# Side-chain swaps in a minibinder against a DUF86 protein

The target is a bacterial DUF86 domain-containing protein. Its binding site is mostly helical, with nonpolar side chains lying among charged and polar ones.

Target sequence: MPDLEIIEKRIASFIEDLQNLKKYQNVTAEDIKKDKDILWILERGIYLLIQNLLDMLAHIVSADFNEKWDSYSDINEILVKHSMITEEDKMVLNQMAGFRNRLSHEYLSLDTNVLINIINNRLTDFSKFLLIIKNYCNL

The binder has 75 residues and meets the target with two helices.

Starting binder sequence: NDEDEADDRMTLFMTSLLYISMVNQGKRVKKRYENGMDPEEAAKEMAEIREKYMKMMAKVKKEHAEFKAKRAAAR

Co-folded model of the target and the binder:
């Protein structure tokens, strides 16, 4: 079993970050143009949410599956191999990992429409994976 | 409506996870107390855990109510 105290603390942070991002549902490009702090909040919030999710999954793989891995893509493949997630779930998690990597670059060409779409349309993906973790850990 | 029902289920889900975490953290303090932890320290940690998680659950519930009110006003 994974260390449930670690998972529980990460779940609490994850919930807090998700609720903070939900405050910006229906955000528009005009809103961001008027207040650049919103952009920074969305970028940091989404980055932390993805990182926290992937770190919880990495902890589970390391604790329970005893397989070597080098990347989040390896983690996600192992999760499919052990039937914790589907191939479709793996595709979503790999997209999240790729987006997290883009957010960590210093380049200024990140498309704000992608951030707006995530906030308005994709937050339920994070809730789904939280449910998968909850069920796996029997919480 | 369907969005409100989905938000209600998510709020219950998140608050139940926070509640479970609060109970489990309390059990860990109780175990340390049984193994010789200072009683005053244990009481302090139990109070801090309860306050922390009760605040988080209350915040989730409050923000949920605010989201529902905003959605209703936008209709």
């Amino acid at each position: 079993m994974p260390d449930l105290e670690i998972i529980e603390k990460r779940i609490a942070s994850f919930i807090e970050d998700l609720q903070n991002l939900k405050k910006y549902q229906n955000v528009t490009a005009e809103d961001i143009k008027k207040d650049k702090d919103i952009l920074w909040i969305l970028e940091r919030g989404i980055y932390l949410l993805i990182q926290n999710l992937l770190d919880m999954l990495a902890h589970i793989v390391s604790a329970d599956f005893n397989e070597k891995w080098d990347s989040y893509s390896d983690i996600n493949e192992i999760l499919v191999k052990h039937s914790m997630i589907t191939e479709e779930d793996k595709m979503v998690l790999n997209q999240m990992a790729g987006f997290r990597n883009r957010l960590s670059h210093e380049y200024l060409s990140l498309d704000t429409n992608v951030l707006i779409n995530i906030i308005n349309n994709r937050l339920t993906d994070f809730s789904k994976f939280l449910l998968i973790i909850k069920n796996y850990c029997n919480l | 409506n369907d969005e409100d029902e989905a938000d209600d289920r998510m709020t219950l889900f998140m608050t139940s996870l926070l509640y479970i975490s609060m109970v489990n953290q309390g059990k860990r303090v109780k175990k340390r107390y049984e193994n010789g932890m200072d009683p005053e320290e244990a009481a302090k940690e139990m109070a801090e855990i309860r306050e922390k998680y009760m605040k988080m659950m209350a915040k989730v519930k409050k923000e949920h109510a605010e989201f529902k009110a905003k959605r209703a006003a936008a209709r």

Every structure here is predicted, and every binding outcome is inferred from those models rather than measured. Each mutant is made from the incumbent, the best design so far, and compared with it.

## S21H and R28S

Problem: What happens when binder helix 1 takes histidine in place of Ser21 and serine in place of Arg28?

Solution: Predicted binding is far weaker. Ser21 originally rests against target Glu8, while Arg28 forms salt bridges with target Glu5 and Glu8. The mutant has no reliable placement on the target. Lost charge pairing or crowding by histidine could be responsible, but the two swaps cannot be judged separately.

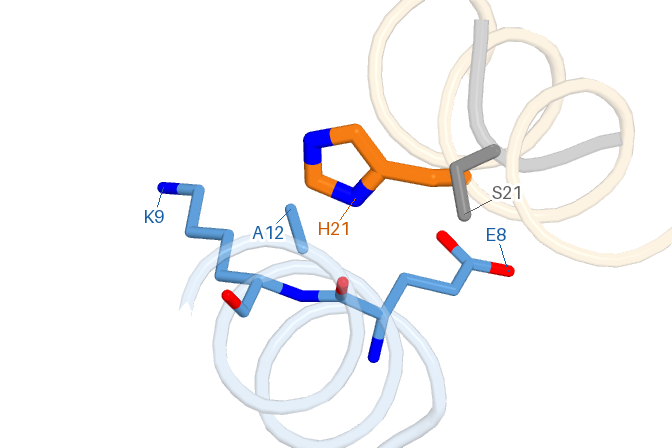
S21H is overlaid on the earlier pose near target Glu8, Lys9 and Ala12, with the old side chain gray, the new one orange and target residues blue. Each close-up shows one of several predicted models, with close polar atoms joined by dashes; some don't hold up in repeat predictions, and the text doesn't count them.

## L18Y

Problem: How does tyrosine fare in place of Leu18 on binder helix 1?

Solution: The swap is computed to be strongly unfavorable. Leucine lies against target Ala12 and Ile15, and with tyrosine the binding arrangement becomes uncertain. This nonpolar patch probably lacks room for a large ring with a polar tip.

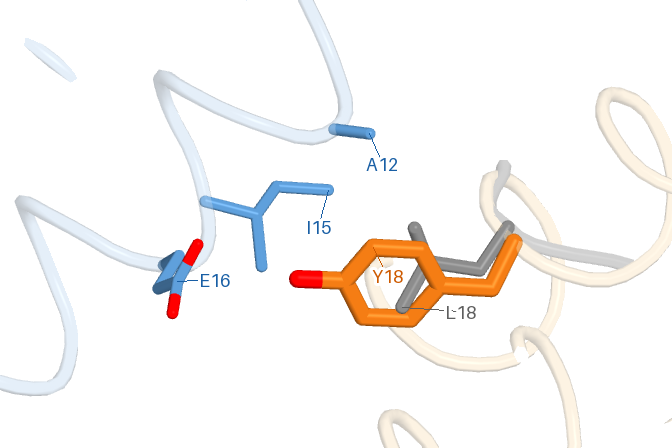
L18Y is overlaid on the earlier pose beside target Ala12, Ile15 and Glu16.

## L17Y

Problem: What does tyrosine do one position earlier, at binder Leu17?

Solution: Computed binding goes down sharply. Leucine nestles among target Ile11, Ile15, Leu130 and Lys134, joining two stretches of the site. The mutant yields no trustworthy complex, plausibly because tyrosine overfills this largely hydrophobic pocket.

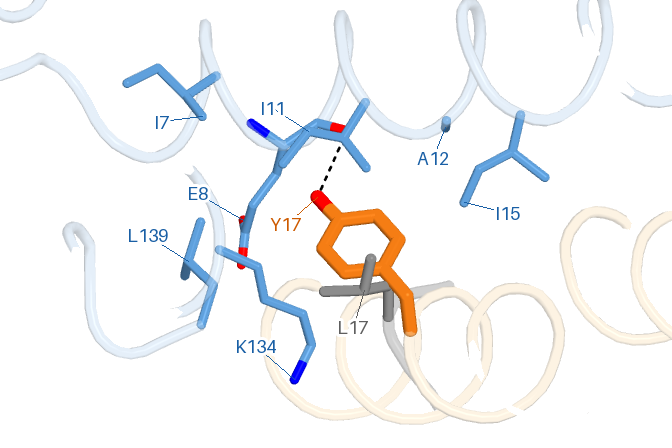
L17Y is shown with target residues including Ile11, Ile15, Lys134 and Leu139.

## R28Y and E63Q

Problem: What follows when binder Arg28 on helix 1 becomes tyrosine and Glu63 on helix 2 becomes glutamine?

Solution: Predicted binding is much weaker, and the starting design remains the incumbent. Arg28 pairs with target Glu5 and Glu8, and Glu63 with target Lys23. Neutral replacements cannot form those salt bridges, which may explain why the mutant is not placed with confidence. Each swap's share is unknown.

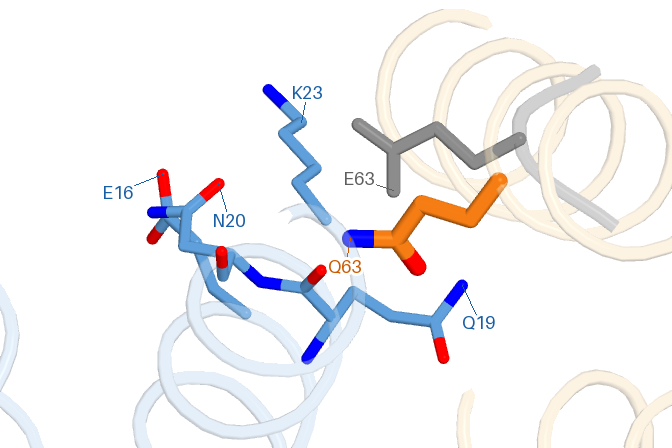
E63Q is overlaid on the earlier pose near target Glu16, Gln19, Asn20 and Lys23.

## H64N

Problem: How does asparagine compare with His64 on binder helix 2?

Solution: Predicted binding is far stronger, making this mutant the incumbent. Histidine has no consistent partner, whereas asparagine hydrogen-bonds to target Gln19. Elsewhere, binder Met14 gains contact with target Leu18 and binder Gln25 with target Glu5, while binder Val60 eases away from target Gln19. The compact amide seems to suit this polar edge and may help the binder settle.

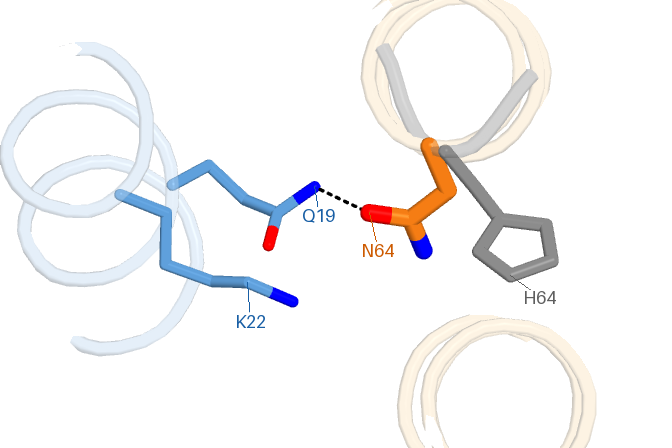
H64N is shown with target Gln19 and Lys22.

## N64H and F67K

Problem: What if binder position 64 returns to histidine while nearby Phe67 becomes lysine?

Solution: Computed binding drops steeply, so Asn64 and Phe67 stay. Asn64 supplies the hydrogen bond to target Gln19, and Phe67 leans on target Lys22 and Lys23. No dependable complex emerges for the mutant. Giving up the amide probably hurts, and a positive charge beside two lysines may add repulsion.

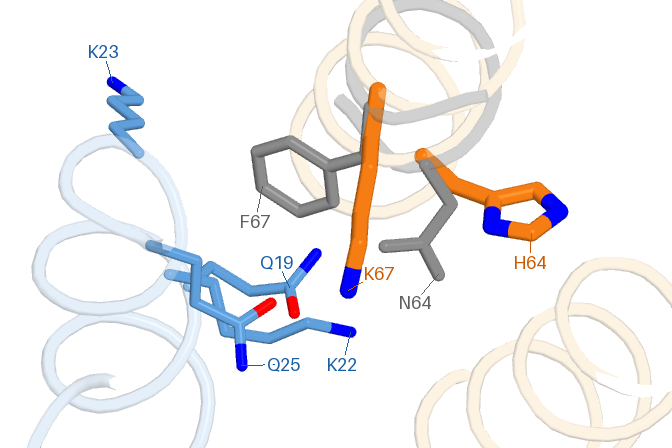
F67K and N64H are overlaid on the earlier pose near target Gln19, Lys22, Lys23 and Gln25.

## I20L

Problem: What is the effect of exchanging Ile20 on binder helix 1 for its isomer, leucine?

Solution: The exchange is computed to be highly unfavorable. Isoleucine touches Leu139, the target's last residue, while the mutant's position is uncertain. Branching may matter for the fit, but this contact alone does not explain so large an effect.

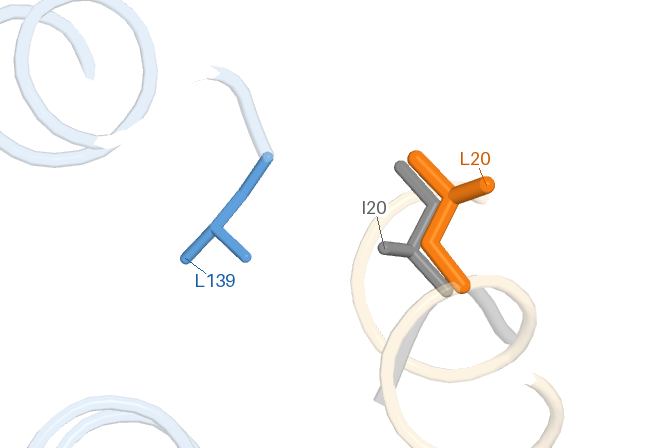
I20L is overlaid on the earlier pose beside target Leu139.

## N24P

Problem: How does the binder respond to proline in place of Asn24 on helix 1?

Solution: Predicted binding becomes far weaker. Asparagine sits against target Glu8 and hydrogen-bonds to it, whereas the mutant finds no convincing placement. Proline cannot donate that bond and probably also distorts the helix, since it lacks a backbone amide hydrogen.

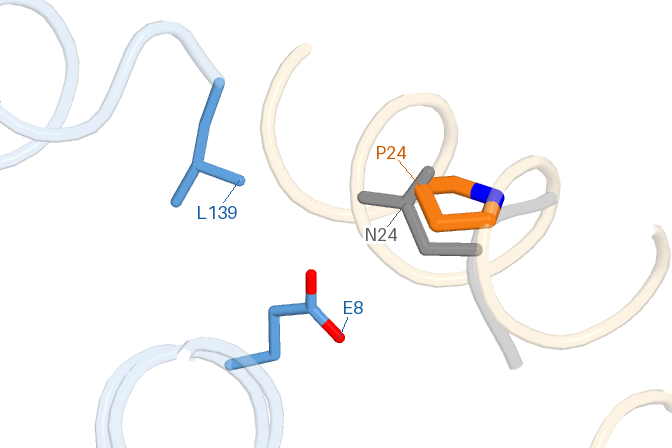
N24P is overlaid on the earlier pose near target Glu8 and Leu139.

## S21I

Problem: What does isoleucine do in place of Ser21 on binder helix 1?

Solution: Computed binding goes up, and S21I joins H64N in the incumbent. Serine touches only target Glu8, while isoleucine also reaches target Ile11. Binder Gln25 loses its contact with target Glu5, but extending the hydrophobic face apparently outweighs that loss.

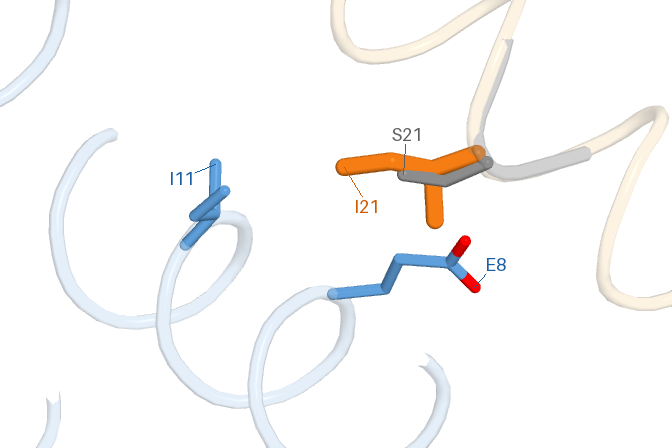
S21I is shown with target Glu8 and Ile11.

## F13I and V60I

Problem: What results when binder Phe13 on helix 1 and Val60 on helix 2 both become isoleucine?

Solution: The pair is computed to be favorable, and both swaps enter the incumbent. Phe13 contacts target Leu130, Leu131 and Lys134, of which Ile13 keeps only Leu130. Val60 merely grazes target Ile15 and Gln19, while the longer Ile60 rests against Gln19.

Binder Met10 also gains target Leu18, Lys22 and Leu123, while binder Met14 and Glu63 lose packing against target Gln19 and Lys23, respectively. The binder may be seating itself differently, though neither swap can take the credit alone.

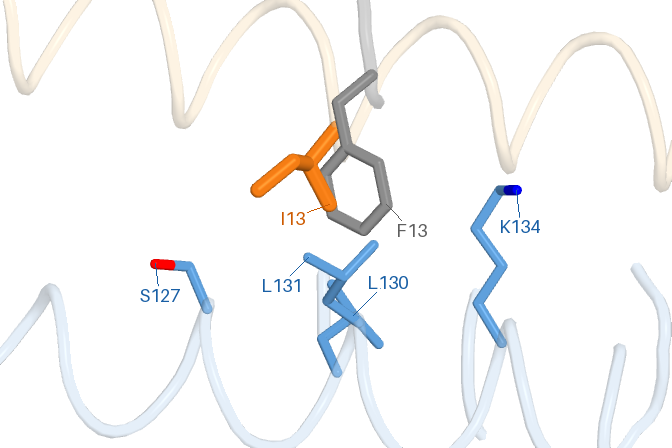
F13I is shown with target Ser127, Leu130, Leu131 and Lys134.

## L18V and N64G

Problem: How does the binder fare with valine for Leu18 and glycine for Asn64?

Solution: Predicted binding is weaker, so neither swap is kept. Valine retains target Ile15 but loses Ala12. Asn64 by now only brushes target Gln19 and Lys22, and glycine just skims Gln19. Binder Met56 gains packing with target Ile15, as does binder Glu63 with target Gln19. Valine's shorter reach, glycine's tendency to loosen helices, or both may outweigh those gains.

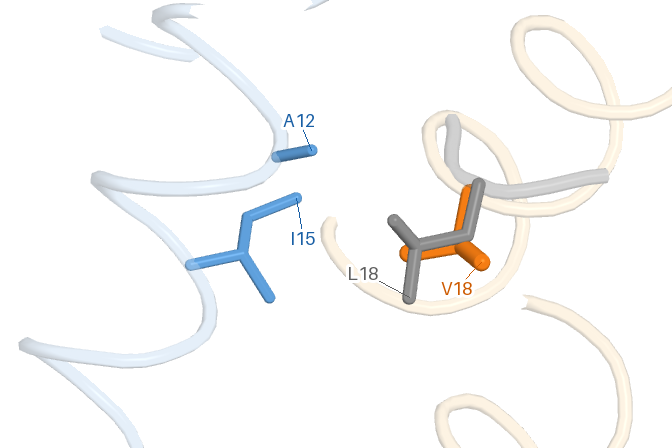
L18V is shown with target Ala12 and Ile15.

## L18I

Problem: What happens with isoleucine in place of binder Leu18?

Solution: Computed binding is about the same, and the incumbent stands. Both isomers cover target Ala12 and Ile15, suggesting that this patch accepts either branching pattern at this size. New packing of binder Asn24 against target Glu8 and binder Met56 against target Ile15 brings no clear benefit.

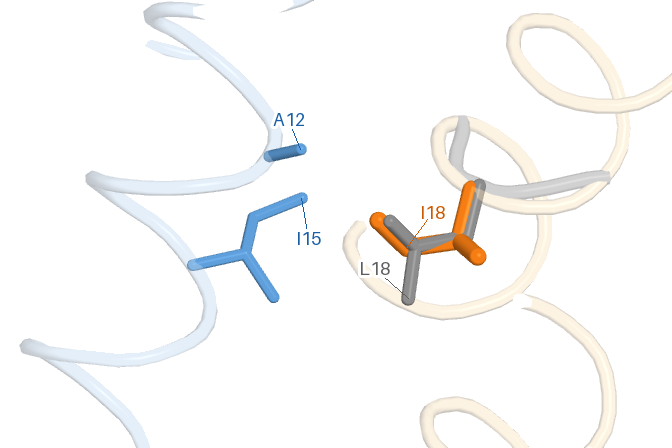
L18I is shown beside target Ala12 and Ile15.

## K59Q

Problem: What does glutamine do in place of Lys59 on binder helix 2?

Solution: Predicted binding hardly moves, so Lys59 stays. Lysine hydrogen-bonds to target Asn20 but also lies near the like charge of target Lys23. Glutamine has no lasting target contact, so losing the bond may cancel the relief from repulsion.

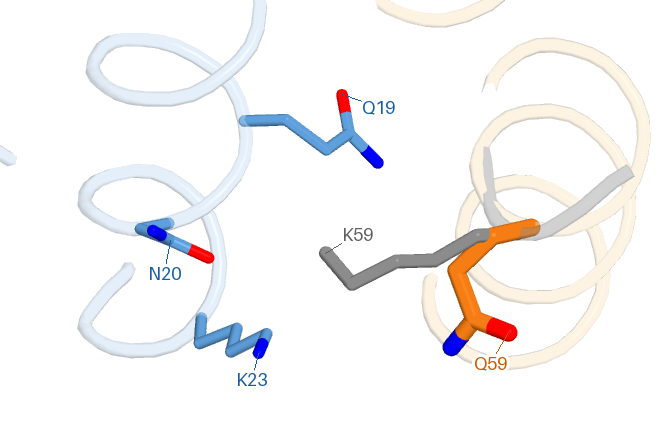
K59Q is shown with target Gln19, Asn20 and Lys23.

## M14L

Problem: How does leucine compare with Met14 on binder helix 1?

Solution: The swap is computed to be roughly neutral and is not kept. Either side chain meets target Ile15 and Leu18, probably filling the same hydrophobic role. Binder Met10 gains target Thr124, while binder Ile13 and Leu17 lose target Leu130 and Leu139, respectively.

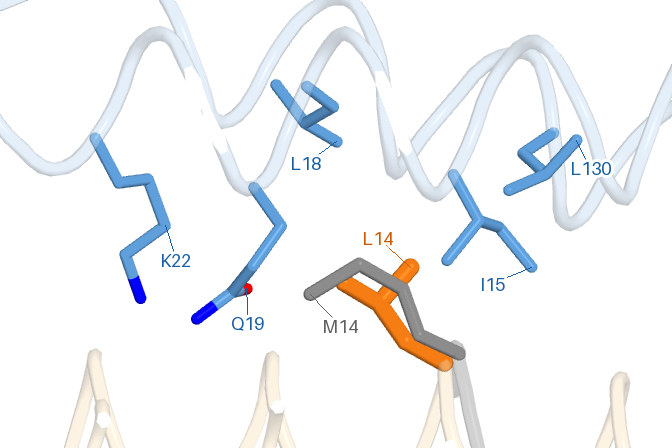
M14L is shown with target Ile15, Leu18, Gln19, Lys22 and Leu130.

## M56L

Problem: What follows when Met56 on binder helix 2 becomes leucine?

Solution: Computed binding stays about level, and Met56 remains. Methionine touches target Ala12, whereas leucine lies against target Glu16. One modest contact appears to substitute for the other.

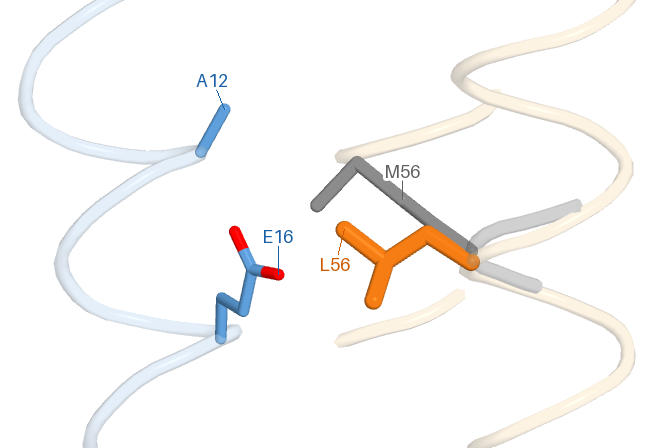
M56L is shown with target Ala12 and Glu16.

## F67Y

Problem: What is the effect of tyrosine in place of Phe67 on binder helix 2?

Solution: Predicted binding is essentially unchanged, leaving the incumbent in place. Both rings lie against target Lys22 and Lys23, presumably along their hydrocarbon stems, and the added hydroxyl seems to contribute little.

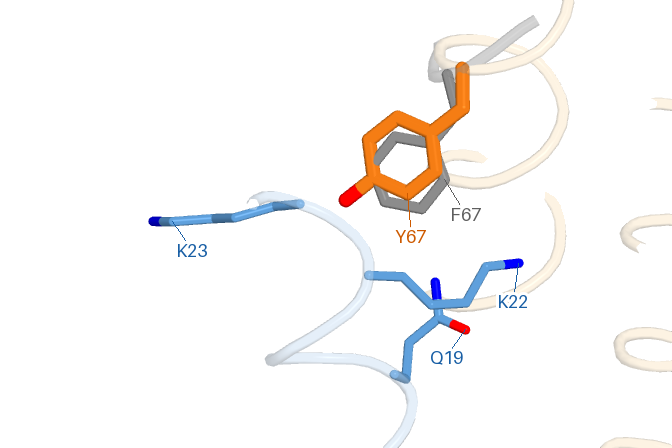
F67Y is shown with target Gln19, Lys22 and Lys23.

## What the target wants from a binder

The best design overall carries F13I, S21I, V60I and H64N. Its interface is modelled with confidence, and its predicted binding is far stronger than that of the starting design.

Final binder sequence: NDEDEADDRMTLIMTSLLYIIMVNQGKRVKKRYENGMDPEEAAKEMAEIREKYMKMMAKIKKENAEFKAKRAAAR

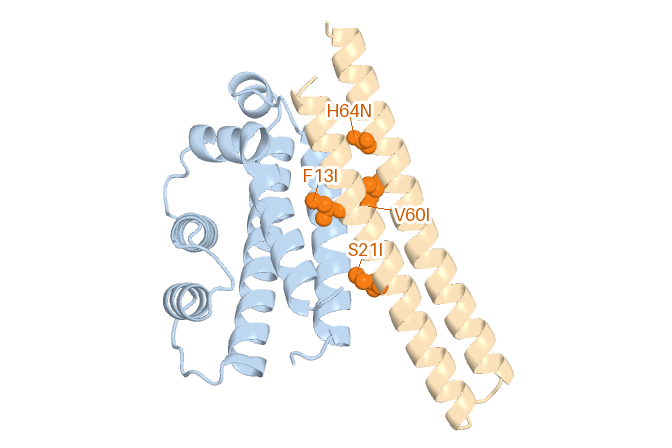
The final complex shows the target in pale blue and the binder in pale orange, with side chains that differ from the start as orange spheres.

The predictions favor an aliphatic face on binder helix 1. Met10, Ile13, Met14, Leu17, Leu18, Ile20 and Ile21 together cover target Ile11, Ala12, Ile15, Leu18, Leu123, Leu130 and Leu139. Binder position 14 accepts methionine or leucine, and position 18 leucine or isoleucine. Among the residues tried, isoleucine is preferred at 20 and 21.

Around that face, the favored designs match the target's polar groups. Binder Asn24 and Arg28 engage target Glu8, and binder Asp7 pairs with target Lys22. On helix 2, the models favor asparagine over histidine at 64, near target Gln19, and accept phenylalanine or tyrosine at 67. Binder Ile60 is supported only in combination with Ile13, while positions 56 and 59 tolerate the swaps tried.

The predictions argue against tyrosine at binder positions 17 and 18, leucine at 20 and proline at 24. Evidence from paired swaps, which is less certain, also cautions against removing the charges at 28 and 63, or introducing valine at 18, histidine at 21, glycine at 64 or lysine at 67.